How does a nanobody grip a surface where acidic side chains sit right beside aromatic ones? That is the problem at this site on a VRR-NUC domain-containing protein. Its helices present aspartate and glutamate, its strands contribute phenylalanines, and any charge that gets covered has to give up some water. Nothing here has been assayed: the structures and all effects on binding are a model's predictions.

The target sequence is: MLENKFKTGLVRELKERFPGCMVVHLDPNEIQGIPDLLVLYGTTWGALEGKKSATASHRPNQNYYVQQMDEMSFAAFIYPENKEEVLNELARSFEAHGETCPPRSK

The starting nanobody is: QVQLQESGGGLVQPGGSLRLSCAASGFRFRISDMSWVRQAPGEGREWVSDIDHNGAITFYADSVKGRFTIARDNVKNTLYLLMDSLKSDDTAVYYCARAFGLTKTADEGYYSHWGQGTQVTVSS

In silico complex, binder last:
């Protein structure tokens, strides 16, 4: 799967899962290694770095920012194999910060 | 605060077996890739095995393939290394580590956190 195609579908899914969220694409030219996506939801946020697969390589500067931002709120690498678990953990992070996440429709 | 605590090491005869455990807390274990890395006396660190977040993908160093099994329990937040057919060359301190992906390397830049290690000694 192409990484950019995964990210486009992911943005749609984020908006469906977290109604009213704002999804911001962060500029890697400003901070090399910054996660691609910042999800703002109510008074909190989570950052996501998309990868094409579980075996995709990780750059050390991406590792650094994911770790730093996860300590601040939430950040994770996300790819097709872990997407559902990561989105569940993101929802738990939002709820821990006082936001209400809609129940899954299924 | 992230904690990784290994246990289950000890003295064993060649051909013997051990099960190492690593209790994890303070981070989102169920979305983390994990690794075992070992260090023999006077040597650099050697990557042993990787496991992805749900255990579906595992990798092993050639030196341990077929003898060691990595496993995880996401309910108990515990990583395991089942070691069979142990050899003297397996003598080392074994570290549990939280990884940035399926690393296949002992390079410290690919790991966010390390345990304190557990000693495995294989001698006749």
């Amino acid at each position: 799967m192409l990484e950019n195609k995964f990210k486009t579908g992911l943005v749609r899914e984020l908006k469906e899962r977290f109604p009213g969220c704002m999804v911001v694409h962060l500029d890697p030219n400003e901070i090399q290694g910054i996660p691609d996506l910042l999800v703002l939801y109510g008074t909190t946020w989570g950052a996501l770095e998309g990868k094409k697969s579980a075996t995709a390589s990780h750059r050390p500067n991406q590792n650094y920012y994911v770790q730093q931002m996860d300590e601040m709120s939430f950040a994770a690498f996300i790819y097709p194999e872990n997407k559902e678990e990561v989105l569940n953990e993101l929802a738990r992070s939002f709820e821990a910060h006082g936001e209400t996440c809609p129940p899954r429709s299924k | 605060q992230v904690q990784l605590q290994e246990s289950g090491g000890g003295l064993v005869q060649p051909g013997g077996s051990l099960r190492l455990s690593c209790a994890a807390s303070g981070f989102r274990f169920r979305i983390s890739d994990m690794s075992w890395v070992r260090q023999a006396p006077g040597e650099g660190r050697e990557w042993v095995s990787d496991i992805d977040h749900n255990g579906a993908i595992t990798f092993y160093a050639d030196s341990v393939k077929g003898r060691f099994t990595i496993a995880r329990d996401n309910v108990k937040n515990t990583l395991y290394l089942l070691m069979d057919s142990l050899k003297s060359d397996d003598t080392a301190v074994y570290y549990c580590a939280r990884a940035f992906g399926l690393t296949k390397t002992a390079d410290e830049g690919y790991y966010s956190h390390w345990g304190q290690g557990t000693q495995v000694t294989v001698s006749s």

Numbering runs sequentially along each chain, with no antibody scheme. In the binder's CDR1, Arg28 forms a salt bridge with target Asp70 and lies against Phe74, Arg30 pairs with target Glu89, and Ile31 rests on target Glu85, Val86 and Glu89. In CDR2, His53 meets target Asn82 and Glu85, while Phe59 covers target Thr55. In CDR3, Phe100 contacts target Asn63 and Gln67 and hydrogen-bonds through its backbone to His58. Each mutant is built on, and compared with, the working design, meaning the best so far.

The first mutant changes binder Asp33 to Pro in CDR1 and Gly109 to Asp in CDR3, and in terms of predicted binding it improves on the start. Before and after, position 33 only grazes target Tyr79 and position 109 only grazes target Asn63. The contacts don't explain the gain, and neither substitution can claim it alone. Both are carried forward.

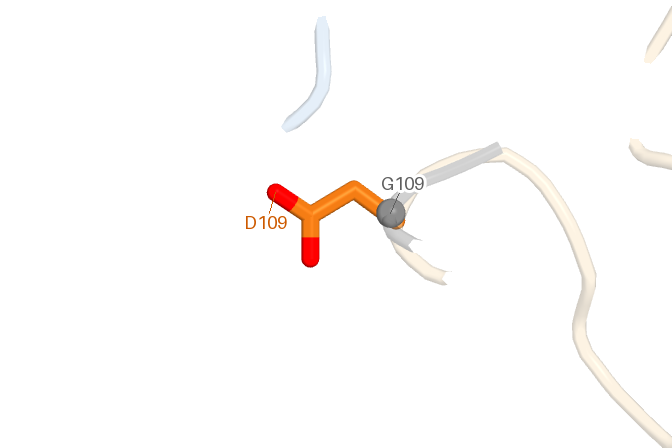
Gly109 to Asp, with no target residue near enough to draw; close-ups show the old side chain in gray, the new one in orange and target residues in blue. Each close-up shows one of several predicted models, with close polar atoms joined by dashes; the discussion ignores those that don't recur across predictions.

With Arg30 to Gly and Ile31 to Val in CDR1, the modelled complex is likely looser than with the working design. Valine keeps isoleucine's partners, but glycine gives up both the packing and the salt bridge with target Glu89. Binder Arg28 picks up contact with that glutamate while losing a hydrogen bond to the target's Ser73 backbone. A salt bridge that the working design makes between binder Arg98 and target Asp70 also goes.

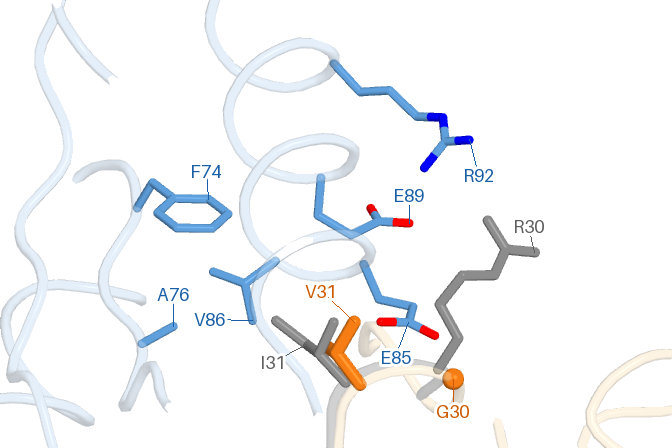
Arg30 to Gly and Ile31 to Val, beside target Phe74, Glu85, Val86, Glu89 and Arg92.

Carrying Arg28 to Lys and Arg30 to Phe, the computed complex appears less stable than the working design's. Lysine still pairs with target Asp70 and touches Phe74, but lacks the hydrogen bond to Ser73. Phenylalanine leans on target Glu89 without pairing with its charge. Binder Tyr110 gains contact with target His58, while the Arg98 bridge is lost. The missing polar contacts may be the cost, though either substitution could be responsible.

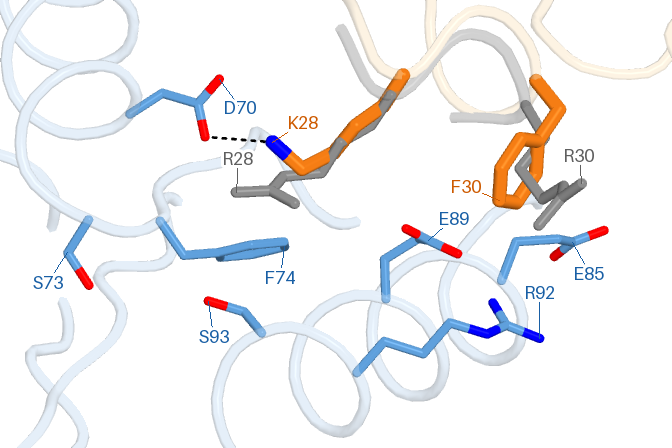
Arg28 to Lys and Arg30 to Phe, with target Asp70, Ser73, Phe74, Glu89 and Arg92.

Predicted affinity after Tyr110 to Pro in CDR3 stands far below that of the working design. The tyrosine lies against target Pro60, whereas the mutant cannot be placed reliably on the target. Proline restricts the backbone and removes its amide hydrogen, so a distorted loop is a reasonable guess.

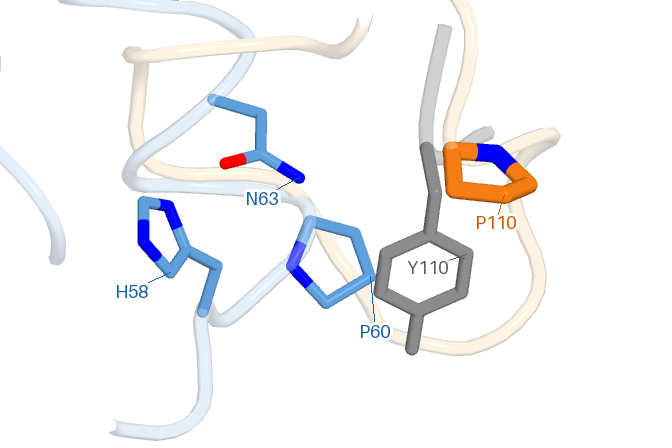
Tyr110 to Pro, overlaid on the earlier design's pose near target His58, Pro60 and Asn63.

Changing Ile31 to Leu gives a binder expected to hold more loosely than the working design. Leucine keeps target Glu85, Val86 and Glu89 and adds Phe74. Over in CDR3, however, Arg98 loses target Asp70 and Phe100 loses a contact with target Phe77. Moving the side chain's branch point may shift how the whole nanobody sits, so an added local contact need not help.

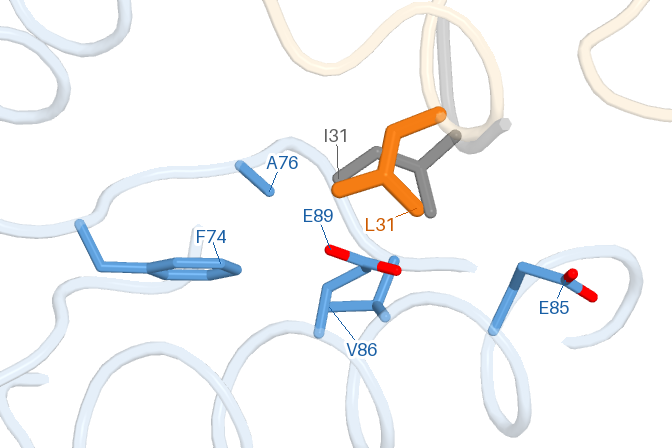
Ile31 to Leu among target Phe74, Ala76, Glu85, Val86 and Glu89.

For Ile31 to His, the computed binding outlook is strongly negative. No dependable bound arrangement emerges, so there are no new contacts to read. A flat, polar ring probably fits poorly where isoleucine meets target Val86 and the neighboring glutamates, whose carbon stems offer nonpolar surface despite their charged tips.

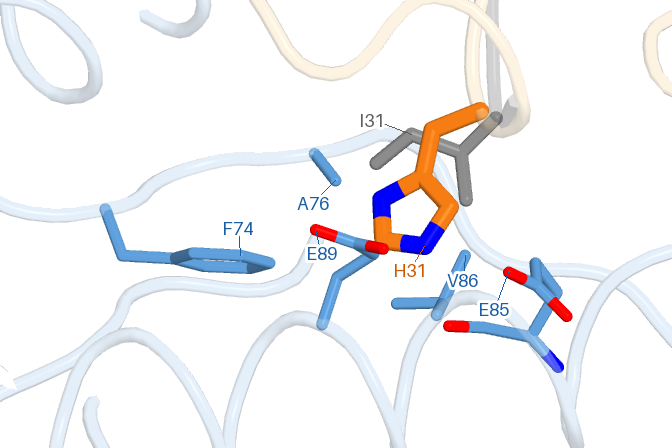
Ile31 to His, overlaid on the earlier design's pose with target Phe74, Ala76, Glu85, Val86 and Glu89.

Arg30 to Ile is a step forward from the working design in predicted binding. Arginine forms a salt bridge with target Glu89, but also sits near the positive charge of target Arg92. Isoleucine keeps the packing against Glu89 without that repulsion, which apparently outweighs the lost bridge. Glycine and phenylalanine remove the charge too, but glycine offers no packing, and each comes with a second substitution. Ile30 joins the working design.

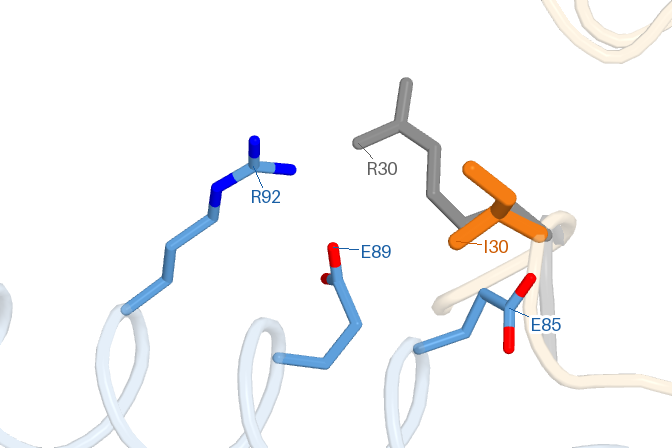
Arg30 to Ile, next to target Glu85, Glu89 and Arg92.

The complex bearing Phe100 to Ser and Gly101 to His in CDR3 is predicted to be far looser than the working design's. Serine retains the backbone hydrogen bond to target His58 and touches His58 and Phe77, but lets go of Asn63 and Gln67. The new histidine spreads over target Ala56, Ser57 and His58, where glycine only brushed the last. Binder Leu102 gains a backbone hydrogen bond with target Ala54 and contact with Thr55, while the Arg98 bridge disappears. The new loop contacts seem a poor trade for those on the target's helix.

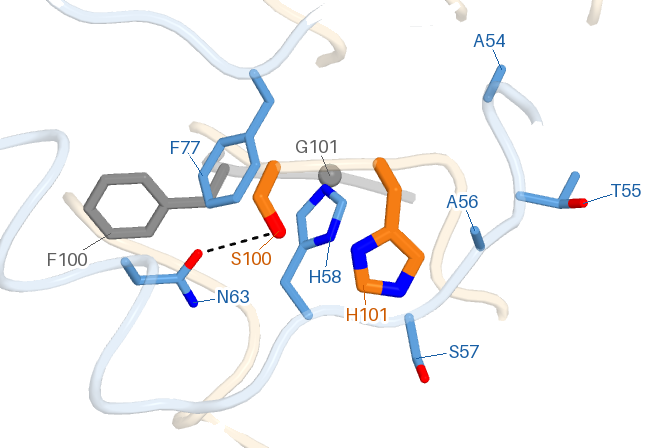
Phe100 to Ser and Gly101 to His, with target Ala54 through His58, Asn63 and Phe77.

With Asp52 to Ser in CDR2, the modelled complex appears about as stable as before. Neither side chain makes lasting contact with the target, which fits the neutral result. The working design keeps Asp52.

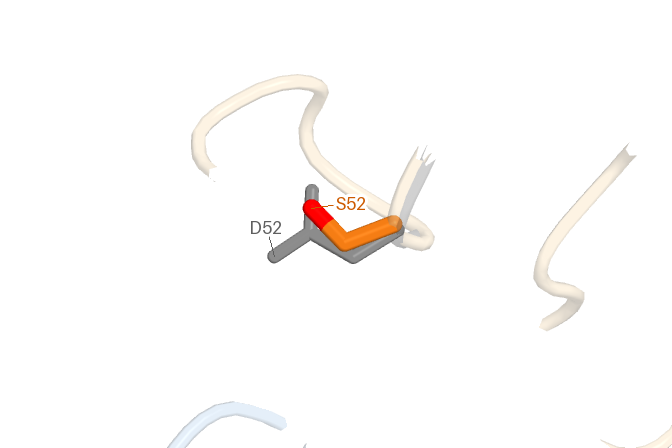
Asp52 to Ser, with no target residue close enough to show.

After Pro33 to Ala in CDR1 and Lys104 to Arg in CDR3, expected affinity falls below that of the working design. Alanine loses proline's faint touch on target Tyr79, and position 104 has no persistent target contact either way. That is too little to explain the decline.

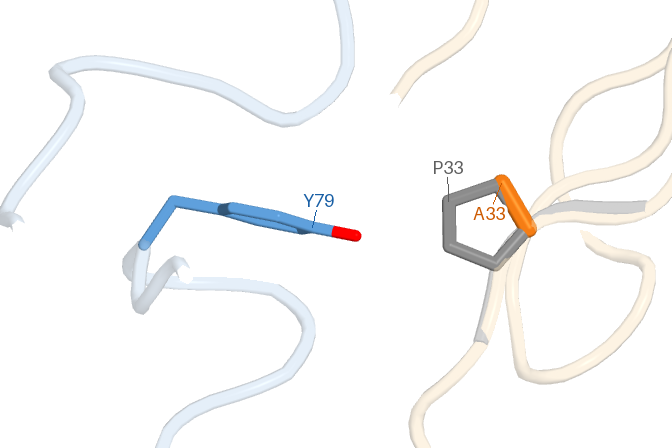
Pro33 to Ala beside target Tyr79.

Combining Arg28 to Leu with Ile31 to Tyr yields a binder predicted to be much weaker than the working design. Its position on the target is uncertain. Leucine cannot replace arginine's salt bridge with target Asp70, and tyrosine may be too bulky for isoleucine's place against target Val86, but the two effects can't be separated.

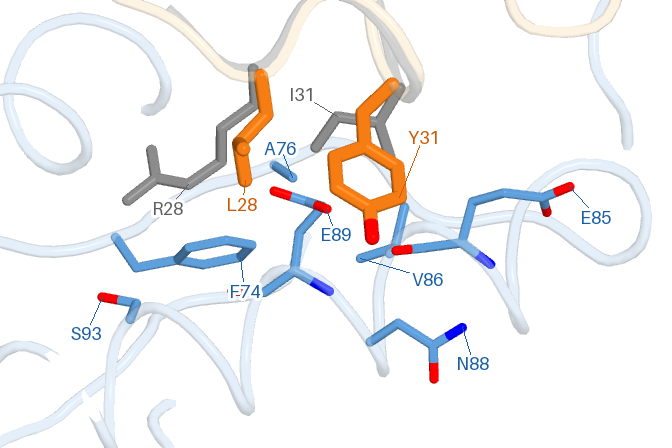
Arg28 to Leu and Ile31 to Tyr, overlaid on the earlier design's pose near target Phe74, Glu85, Val86 and Glu89.

For Ile57 to Leu in CDR2 with Tyr110 to Gln in CDR3, the predicted effect on binding is likely positive. Tyrosine by now rests against target His58, and glutamine replaces that packing with a hydrogen bond to the same residue's backbone. Binder Phe100 also settles against His58. Position 57 stays peripheral, skimming target Ala54 and now Thr55. The hydrogen bond is a plausible explanation, although no mutant isolates it. Both substitutions are kept.

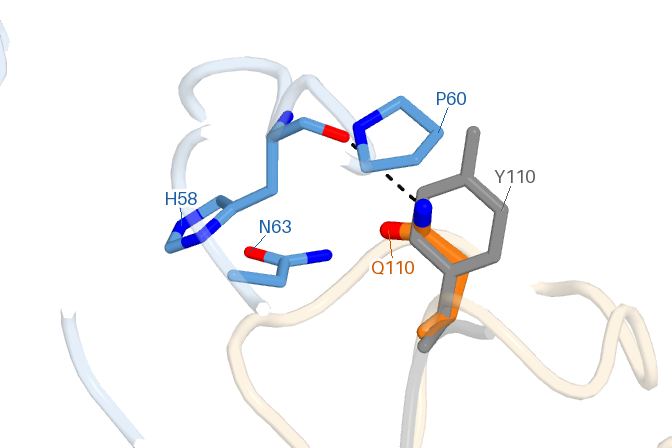
Tyr110 to Gln, with target His58, Pro60 and Asn63.

In computed binding, Ile30 to Gly with Asp109 to Gly is a step backward from the working design. Position 30 loses target Glu89. Asp109, which at this stage lies against target Pro60, loses that contact on becoming glycine, though its backbone hydrogen bond to target Asn63 survives. Binder His53 gains packing and a hydrogen bond with target Glu81, apparently too little to replace the deleted side chains.

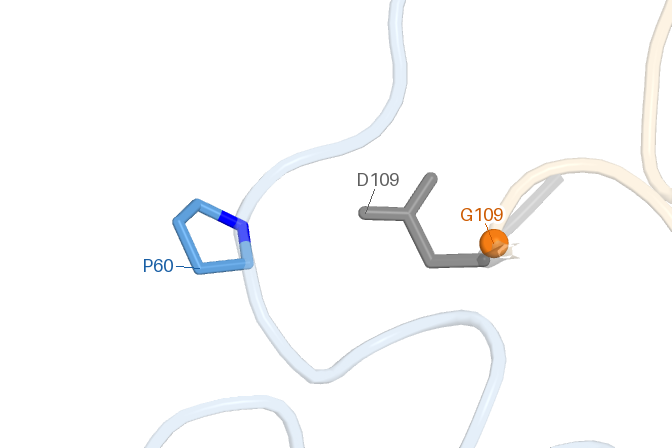
Asp109 to Gly beside target Pro60.

With Gln110 to Lys and Ser112 to Leu in CDR3, the modelled complex is likely far looser than with the working design. Lysine loses the hydrogen bond to target His58, and leucine, like serine, hardly reaches target Gln67. The binder's Arg98, Phe100 and Asp109 lose target Asp70, Gln67 and Pro60, respectively, while His53 gains target Glu81 and Leu102 gains target Ala54 and Thr55. This resembles the Ser100/His101 mutant and again suggests a shift from helix toward loops.

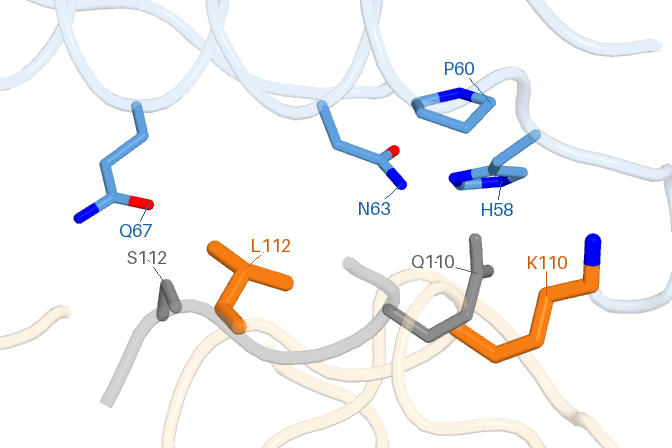
Gln110 to Lys and Ser112 to Leu, with target His58, Pro60, Asn63 and Gln67.

Carrying Ser112 to His alone, the predicted complex appears less stable than the working design's. Histidine presses against target Gln67, which serine scarcely touches, and binder His53 gains a hydrogen bond to the target's Glu81 backbone. These added contacts don't account for the decline.

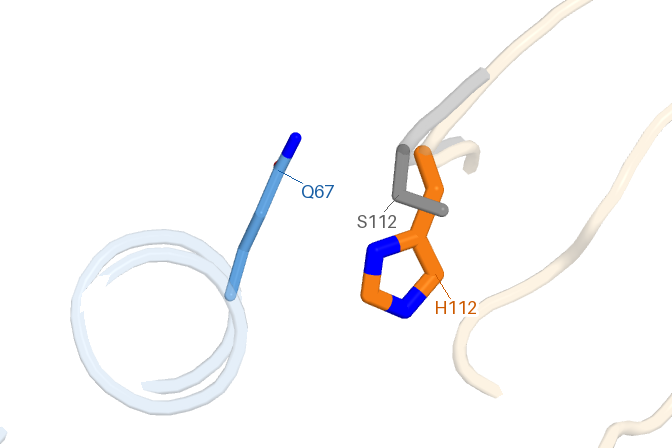
Ser112 to His next to target Gln67.

When Asp52 to Ser is tried on the current working design, predicted affinity again stays about level. Neither residue engages the target steadily, and the substitution is not adopted.

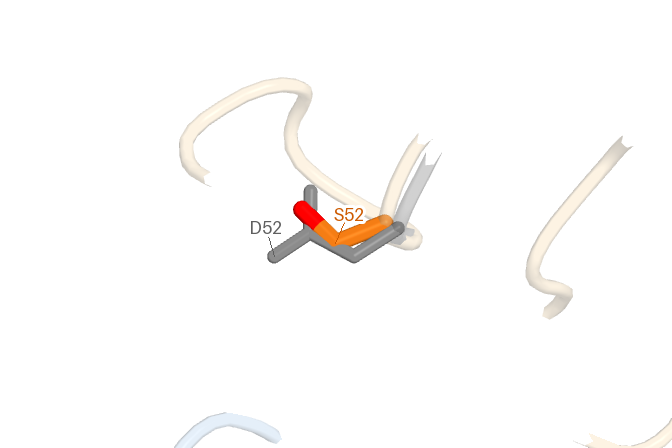
Asp52 to Ser, with no target residue within drawing range.

The best design overall carries Arg30 to Ile, Asp33 to Pro, Ile57 to Leu, Gly109 to Asp and Tyr110 to Gln. It is predicted to bind far better than the start, and its interface is modelled with confidence.

Its sequence is: QVQLQESGGGLVQPGGSLRLSCAASGFRFIISPMSWVRQAPGEGREWVSDIDHNGALTFYADSVKGRFTIARDNVKNTLYLLMDSLKSDDTAVYYCARAFGLTKTADEDQYSHWGQGTQVTVSS

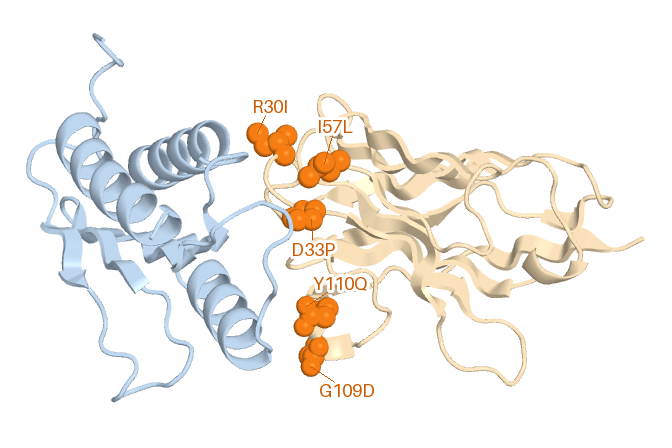
The whole final complex, with the target in pale blue, the binder in pale orange and side chains that differ from the start as orange spheres.

For this target, the predictions favor a binder that places positive charge selectively: Arg28 and Arg98 pair with target Asp70, while position 30, near target Arg92, does better with an uncharged isoleucine against Glu89. Binder position 31 favors isoleucine's branched, nonpolar shape against target Glu85, Val86 and Glu89. In CDR3, the favored combination is aromatic Phe100 spanning target His58, Asn63, Gln67 and Phe77, Asp109 against target Pro60, and a neutral hydrogen-bonding Gln110 at the target's His58 backbone. Binder His53, Phe59 and Leu102 add contacts, though none is varied here.

The predictions argue against leucine or histidine at binder position 31, proline at 110 and histidine at 112. Less directly, since the evidence comes from paired substitutions, they also discourage glycine at 30, tyrosine at 31, lysine at 110 and replacing Arg28 or Phe100. Check the whole interface after any substitution, because several mutants with weaker predicted binding gain a contact in one place while losing the bridge from binder Arg98 to target Asp70.